# An antibody Fv against a bacterial YgiT-type zinc finger protein

The target, from a YgiT-type zinc finger domain-containing protein: MCGEHQVSKQWVPTTFEYDEDGVSIRVPNVYAWVCPQDGEASFTPETTDELIATVRELITPAKRARERRSMPTEYIVRVA

The starting Fv: VH: QVQLVQSGAEVKKPGSSVKVSCKASGDFFVLYRFSWVRQAPGQGLEWMGGIDLFLDKPNYAPKFQDTVTITADKSTNTVYMEMRSLRSEDTAVYYCASRPPRISRFRRRDPWGQGTLVTVSS VL: QSALTQPASVSGSPGQSITISCTGTSSDDVDYKTVSWYQQHPGKAPKLMIFDVSNRPSGVSNRFSGSKSGNTASLTISGLQVEDEADYYCSSRIKDSNNVVFGGGTKLTVL

A model of the two together, with the target as the first chain:
Amino acid sequence: MCGEHQVSKQWVPTTFEYDEDGVSIRVPNVYAWVCPQDGEASFTPETTDELIATVRELITPAKRARERRSMPTEYIVRVA
Amino acid sequence: QVQLVQSGAEVKKPGSSVKVSCKASGDFFVLYRFSWVRQAPGQGLEWMGGIDLFLDKPNYAPKFQDTVTITADKSTNTVYMEMRSLRSEDTAVYYCASRPPRISRFRRRDPWGQGTLVTVSS
Amino acid sequence: QSALTQPASVSGSPGQSITISCTGTSSDDVDYKTVSWYQQHPGKAPKLMIFDVSNRPSGVSNRFSGSKSGNTASLTISGLQVEDEADYYCSSRIKDSNNVVFGGGTKLTVL
């Protein structure tokens, strides 16, 4: 499970953060296999594809919103 | 746990091109960012550019924008740096370096490749 | 001229603490929250010692610590050891960019 360690990875929720050109997209409650010893995380291919899609859909609007704001601003999108 | 292995040393003539490879071991290559950094003999580190595979977006230092192309092949987990119109002052060790994605509970580790010596001489 | 300035060299004796500075030349050029420090031994690739000003990656000794004040970041090495003798580089992202800049490097000599 863990590469150089003799312990199993745990299936736990994480927060994924992507940053580009001073803009950050944070996606909470993303499940991954996490090594309890060194914190290395493994996403499934399906989760990886979903993260890519989410960032692609949000990054351009986020950059535009940043251009309109003079102060640090955080937008929160709740889904269900 | 990602390891970066670079292609072997190259000897080039002025005016030619070089393409250095950097193969990443491990999963989740597309979520990583990569940089190319060079170091001329006896000199410091110089950032050349990088690529964000998440959105397939390269970026370059202004000095290298016209002579360097950074690309990647997701099927082979390999990042490339091509430098054109080589000059003797481009003699350096060329490093690739990675940054894994930011994830809660992740202990960040930014591995570097072993370096590739490119010698440009007549 | 470099956006990040480091002293060319520093020295210390085993057991002492030393500090290496990294100063921006303009407050609008670099994002000081993203300063990293690298250690490089001769013939080896650089190794990340500190990221985001003060965070240590996995496997880095707690003798290494980072801080900042204004436009100056600092790397402090406590309990100096002979193997700490190396070149040290700071780096930071350009403000509002994915581009990176390195400082000129500091040679640490352990006497």

The site combines a strand running from Thr14 to Glu20, a segment from Asp38 to Phe43, and a helical face bearing Thr48, Ile52, Val55 and Arg56. Aromatic side chains (Phe16, Tyr18, Phe43) share this surface with the acidic Asp19, Glu20 and Asp21.

Binder residues are marked HC (heavy chain) or LC (light chain) and numbered sequentially along each chain; unmarked residues are the target's. All structures and effects on binding described here are computed, not measured at the bench.

## 1. HC F54Y/L55T/F106V

This variant is predicted to bind worse than the starting design. In CDR-H2, HC Phe54 lies against Phe16, Tyr18, Leu51, Ile52 and Val55. Tyrosine keeps only Tyr18 and Val55, though its backbone hydrogen-bonds to Arg56. HC Thr55 gives up leucine's packing, HC Val106 loses Glu40, and HC Lys57 loses its salt bridges. Any of these losses could contribute.

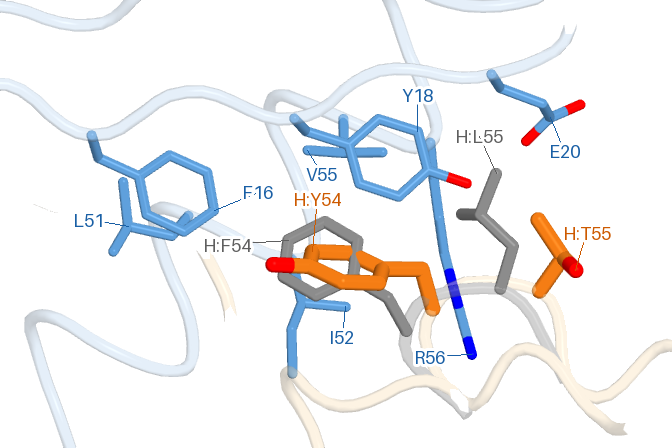
HC F54Y/L55T near Tyr18 and Val55, with old side chains gray, new ones orange and target residues blue. In every panel, a dashed line is a polar contact in that particular model; the text follows the consensus of the predictions, so the two can differ.

## 2. HC R33D

Predicted affinity falls with this charge reversal in CDR-H1. HC Arg33 forms a salt bridge with Asp19 and hydrogen-bonds to its backbone, whereas aspartate finds no lasting partner. A short, negative side chain is probably ill suited to this acidic stretch.

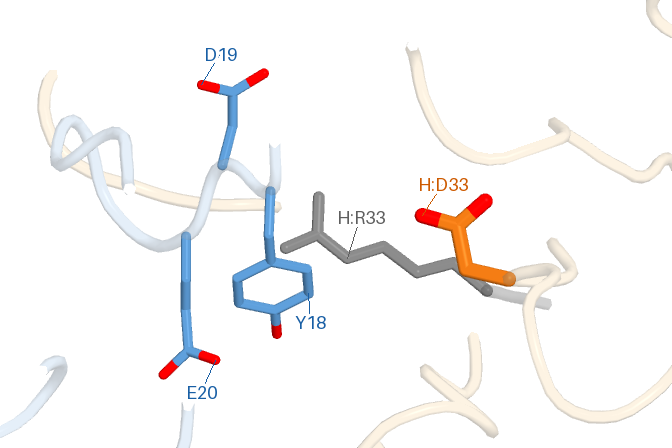
HC R33D beside Tyr18, Asp19 and Glu20.

## 3. HC F54W/S104W

The two tryptophans together are predicted to be deleterious. HC Trp54 gains a backbone hydrogen bond to Arg56 but, despite its size, loses Phe16 and Leu51. In CDR-H3, HC Trp104 preserves the main-chain pairing with Thr15 but lacks the additional hydrogen bond made by serine's hydroxyl.

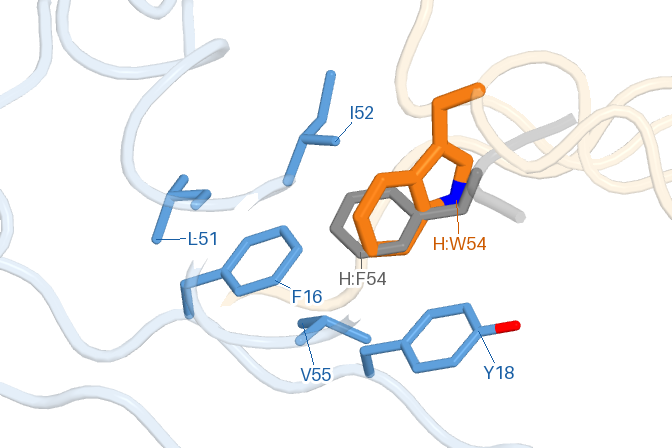
HC F54W among Phe16, Tyr18, Ile52 and Val55.

## 4. HC L31K/L55H

Replacing both leucines lowers predicted affinity. In the current lead, HC Leu31 rests on Phe16, Phe43 and Thr48, and HC Leu55 on Tyr18, Val55 and Arg56. The variant cannot be placed reliably on the target, so a mismatch between polar side chains and these largely nonpolar surfaces is only a conjecture.

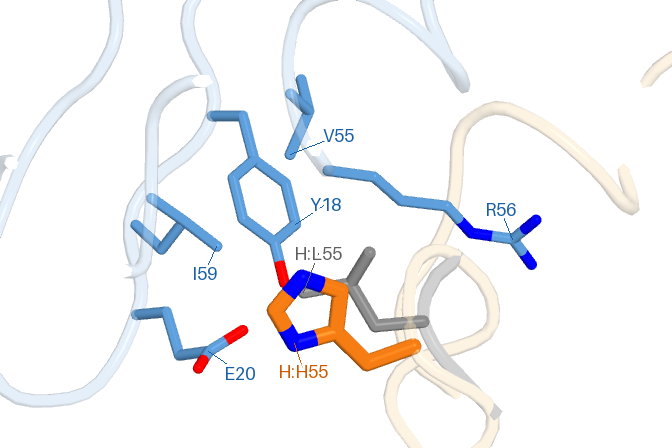
HC L55H with Tyr18, Val55 and Arg56.

## 5. HC R105S/R107F

This CDR-H3 pair is predicted to bind worse. HC Arg105 touches Val12 and hydrogen-bonds to the Pro13 backbone; serine does neither. HC Phe107 retains the contact with Asp38 and adds Gly39. Removing positive charge near an acidic surface may add to the cost.

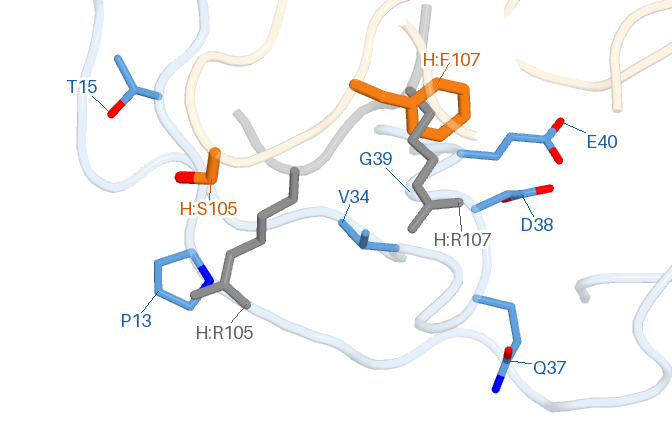
HC R105S/R107F near Pro13, Asp38 and Gly39.

## 6. HC K57W with LC S97G/N98S

With these mutations, predicted affinity falls. The salt bridges from HC Lys57 to Glu20 and Asp21 disappear, as do the hydrogen bonds from LC Asn98 in CDR-L3 to Asp21. None of the new residues engages the target steadily, and the Fv shifts, separating HC Asp52 from its hydrogen-bond partner Tyr18. The lost polar contacts may help orient the binder.

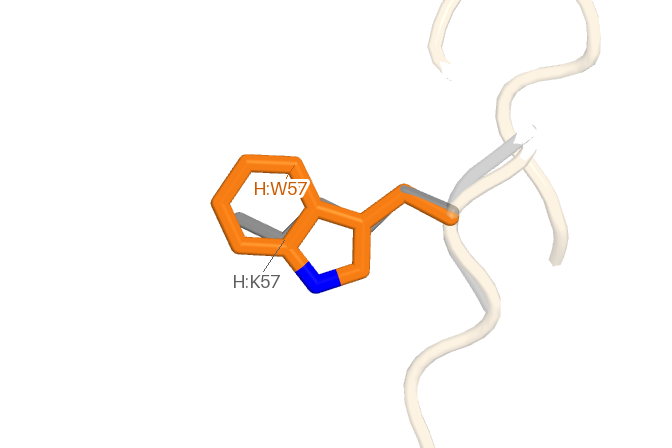
HC K57W, with the old binder overlaid on the new pose and no target residue near enough to draw.

## 7. HC F54L with LC S97T

Predicted affinity rises, and this variant becomes the current lead. HC Leu54 keeps Tyr18, Ile52 and Val55, releases Phe16 and Leu51, and gains a backbone hydrogen bond to Arg56. LC Thr97 only grazes Asp21 and Gly22, as serine does.

Tyrosine and tryptophan make the same Arg56 bond in unfavorable variants, so that bond alone is a poor explanation. Leucine may fit more easily between strand and helix, but its effect is not separated from that of the LC mutation.

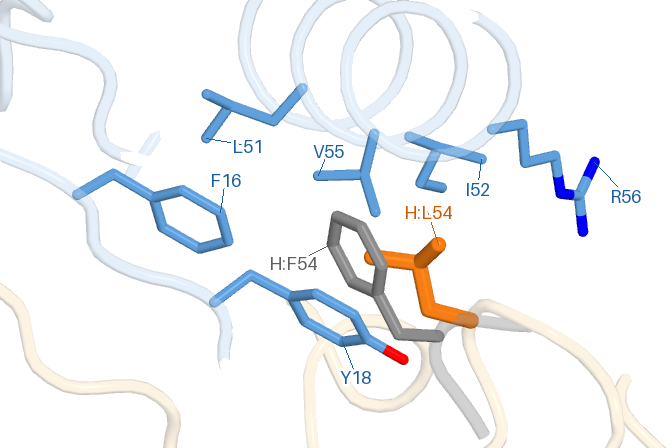
HC F54L among Tyr18, Ile52, Val55 and Arg56.

## 8. HC L53T/L55I

Against the new lead, this pair is predicted to be deleterious. HC Thr53 loses a marginal contact with Arg56. HC Leu55 now sits against Tyr18 and Glu20, which isoleucine merely brushes. As the two are isomers, side-chain shape may matter here as well as hydrophobicity.

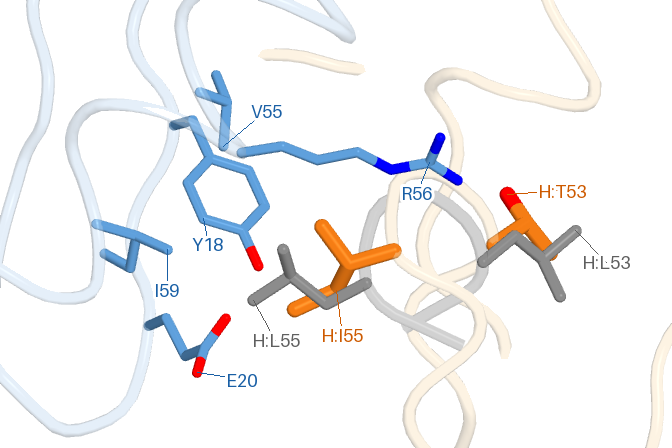
HC L53T/L55I near Tyr18, Glu20 and Arg56.

## 9. HC P101F

The mutation is predicted to be neutral and is not retained. HC Pro101 in CDR-H3 contacts Phe16, and phenylalanine reaches Tyr18 as well. Meanwhile HC Ile103 loses Thr14, so gains and losses may cancel.

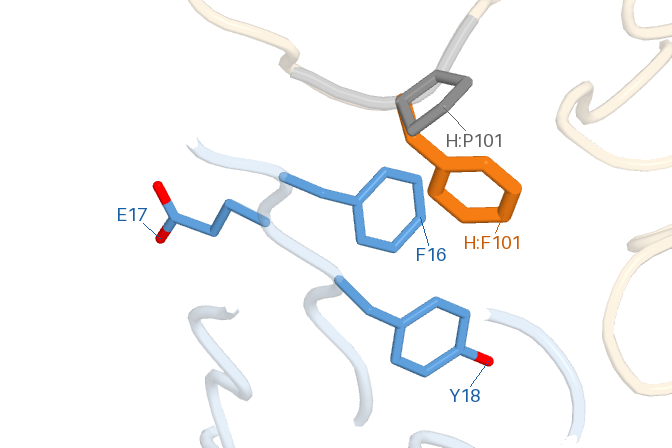
HC P101F beside Phe16, Glu17 and Tyr18.

## 10. HC F28N

This CDR-H1 variant is predicted to bind better and takes over as the current lead. HC Phe28 simply leans on Ser42. Asparagine lies against Phe43 and hydrogen-bonds to its backbone and to Thr48, while neighboring HC Asp27 gains a hydrogen bond to Ser42. The small amide appears to satisfy polar groups that a phenyl ring cannot.

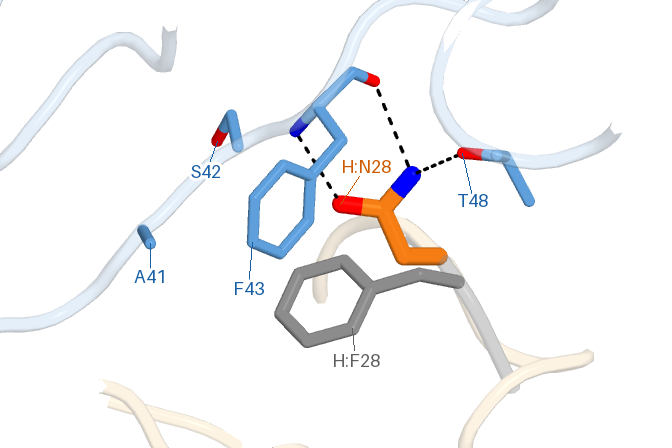
HC F28N with Ser42, Phe43 and Thr48.

## 11. HC V30D/L55M with LC N98D

The combination is predicted to be beneficial, and all three mutations are carried forward. The flexible HC Met55 keeps Tyr18 and Arg56 and extends to Ile59, and HC Asp56 gains a salt bridge with Arg56.

Other changes look less helpful. HC Asp30 loosens valine's contact with Ile52, and LC Asp98 gives up packing on Glu20 while bringing a like charge near Asp21. The CDR-H2 gains may outweigh these, though no mutation can be credited alone.

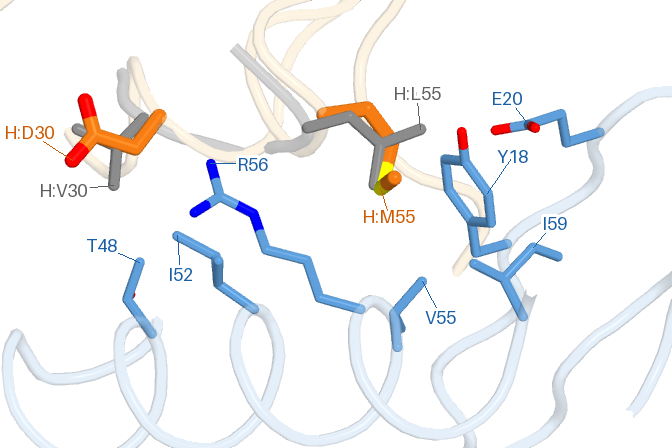
HC V30D/L55M near Tyr18, Ile52, Arg56 and Ile59.

## 12. HC D52N

Predicted affinity is essentially unchanged, so the current lead stands. Asparagine preserves the hydrogen bond to Tyr18 and removes a negative charge near Glu20, but no longer packs against Tyr18. Either the repulsion is mild or its relief is offset.

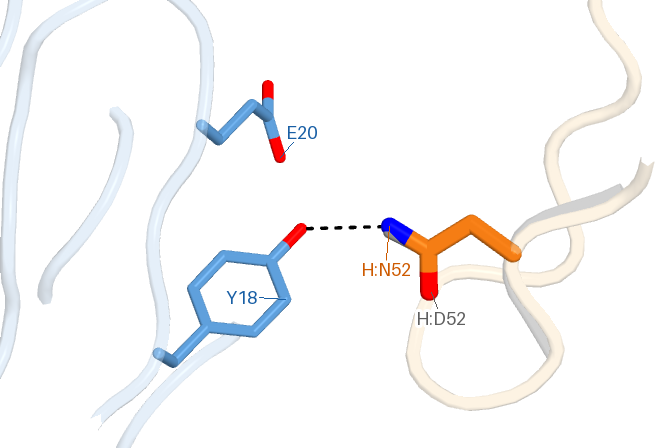
HC D52N beside Tyr18 and Glu20.

## 13. HC R33Y/L53I/P101F

This variant is predicted to bind worse. HC Tyr33 loses arginine's contacts with Tyr18 and the Asp19 backbone, HC Ile53 stays clear of the target, and the salt bridge from HC Asp56 to Arg56 breaks. HC Phe101 adds contact with Phe43. Since HC P101F alone is neutral in an earlier lead, suspicion falls on the other two mutations.

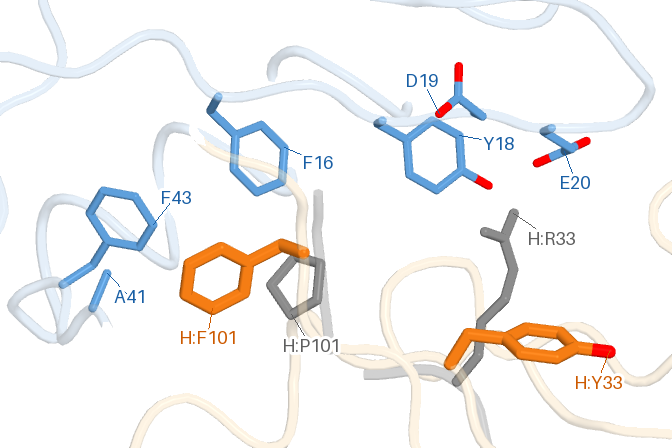
HC R33Y/P101F with Phe16, Tyr18, Asp19 and Phe43.

## 14. HC P101F/I103T

Together these mutations are predicted to be neutral, and neither is kept. HC Phe101 adds Ala41 and Phe43 to its Phe16 contact, while HC Thr103 touches Thr14 and Phe43 just as isoleucine does. Broader contact again brings no predicted gain.

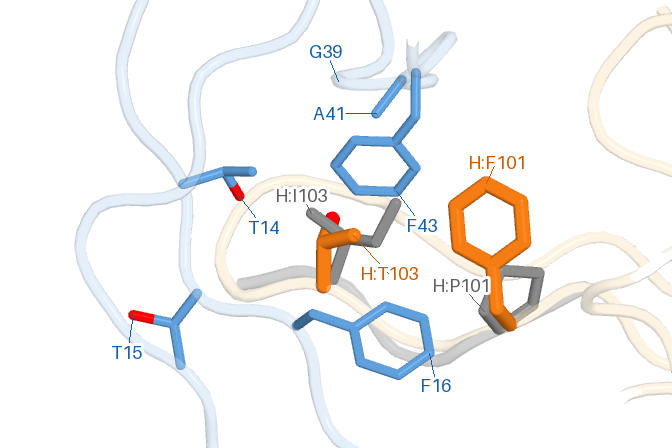
HC P101F/I103T near Thr14, Phe16, Ala41 and Phe43.

## 15. HC L54F/S104P

Predicted affinity falls sharply. The restored HC Phe54 keeps all of leucine's contacts and adds Leu51. HC Pro104 touches Thr15 and Glu17 but, having neither a backbone NH nor a hydroxyl, loses serine's hydrogen bonds to Thr15. Broken pairing with the target strand is the likelier cause, although the reversion may contribute.

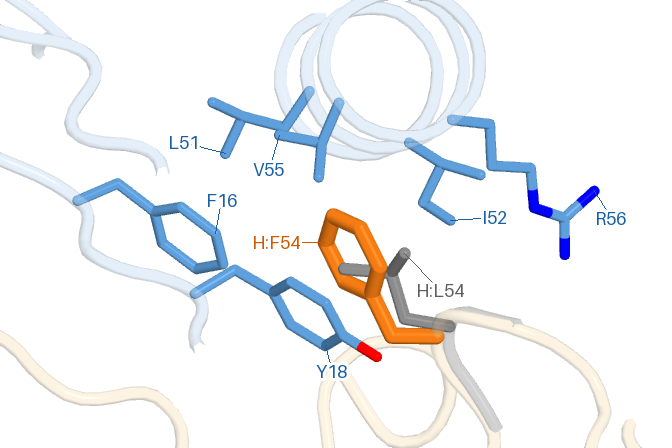
HC L54F among Phe16, Tyr18, Leu51 and Val55.

## 16. HC I103L/R107Y

The pair is predicted to be deleterious. HC Leu103 keeps Phe43 but trades Thr14 for Ala41. HC Tyr107 settles on Asp38, Gly39 and Glu40, a patch that arginine only skims. Elsewhere, HC Ser104 loses its side-chain bond to Thr15 and HC Asp56 its salt bridge, which may outweigh the new packing.

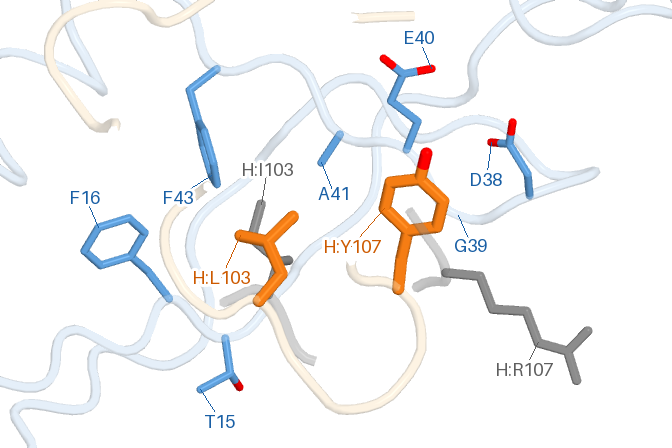
HC I103L/R107Y near Asp38, Glu40, Ala41 and Phe43.

## The final design

The best design is variant 11, which carries HC F28N/V30D/F54L/L55M and LC S97T/N98D and is predicted to bind far better than the starting Fv.

Its sequence: VH: QVQLVQSGAEVKKPGSSVKVSCKASGDNFDLYRFSWVRQAPGQGLEWMGGIDLLMDKPNYAPKFQDTVTITADKSTNTVYMEMRSLRSEDTAVYYCASRPPRISRFRRRDPWGQGTLVTVSS VL: QSALTQPASVSGSPGQSITISCTGTSSDDVDYKTVSWYQQHPGKAPKLMIFDVSNRPSGVSNRFSGSKSGNTASLTISGLQVEDEADYYCSSRIKDTDNVVFGGGTKLTVL

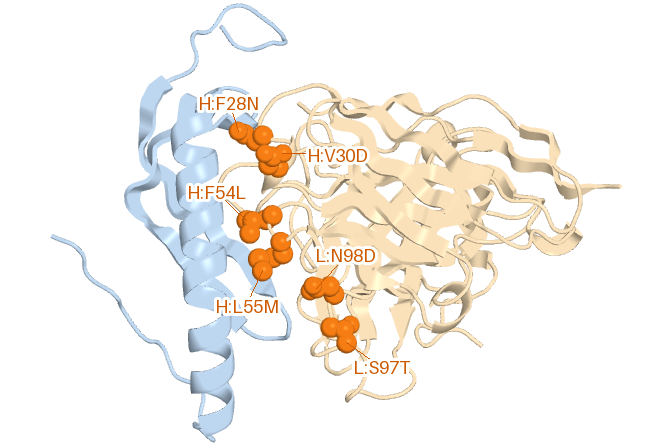
The final complex, with the target pale blue, the binder pale orange and side chains that differ from the start as orange spheres.

## What this target wants from a binder

The predictions favor a nonpolar center of moderately sized side chains. HC Leu31, HC Leu54 and HC Met55 cover Phe16, Tyr18, Phe43 and the helical face, while a small amide at HC 28 bonds to Thr48 and the Phe43 backbone.

Along the target strand, they favor main-chain pairing of HC Arg102 with Glu17 and HC Ser104 with Thr15, with a β-branched residue at HC 103 against Thr14. Long basic side chains at HC 33 and HC 57 suit Asp19 and Glu20. HC Asp56 complements Arg56, and either aspartate or asparagine at HC 52 can bond to Tyr18.

The clearest thing to avoid is an acid at HC 33. Combined mutations also argue against proline at HC 104, large aromatics at HC 54, polar or β-branched residues at HC 55, and removing the basic residues at the rim. Extra aromatic contact from HC 101 or HC 107 yields no predicted gain in any variant tried.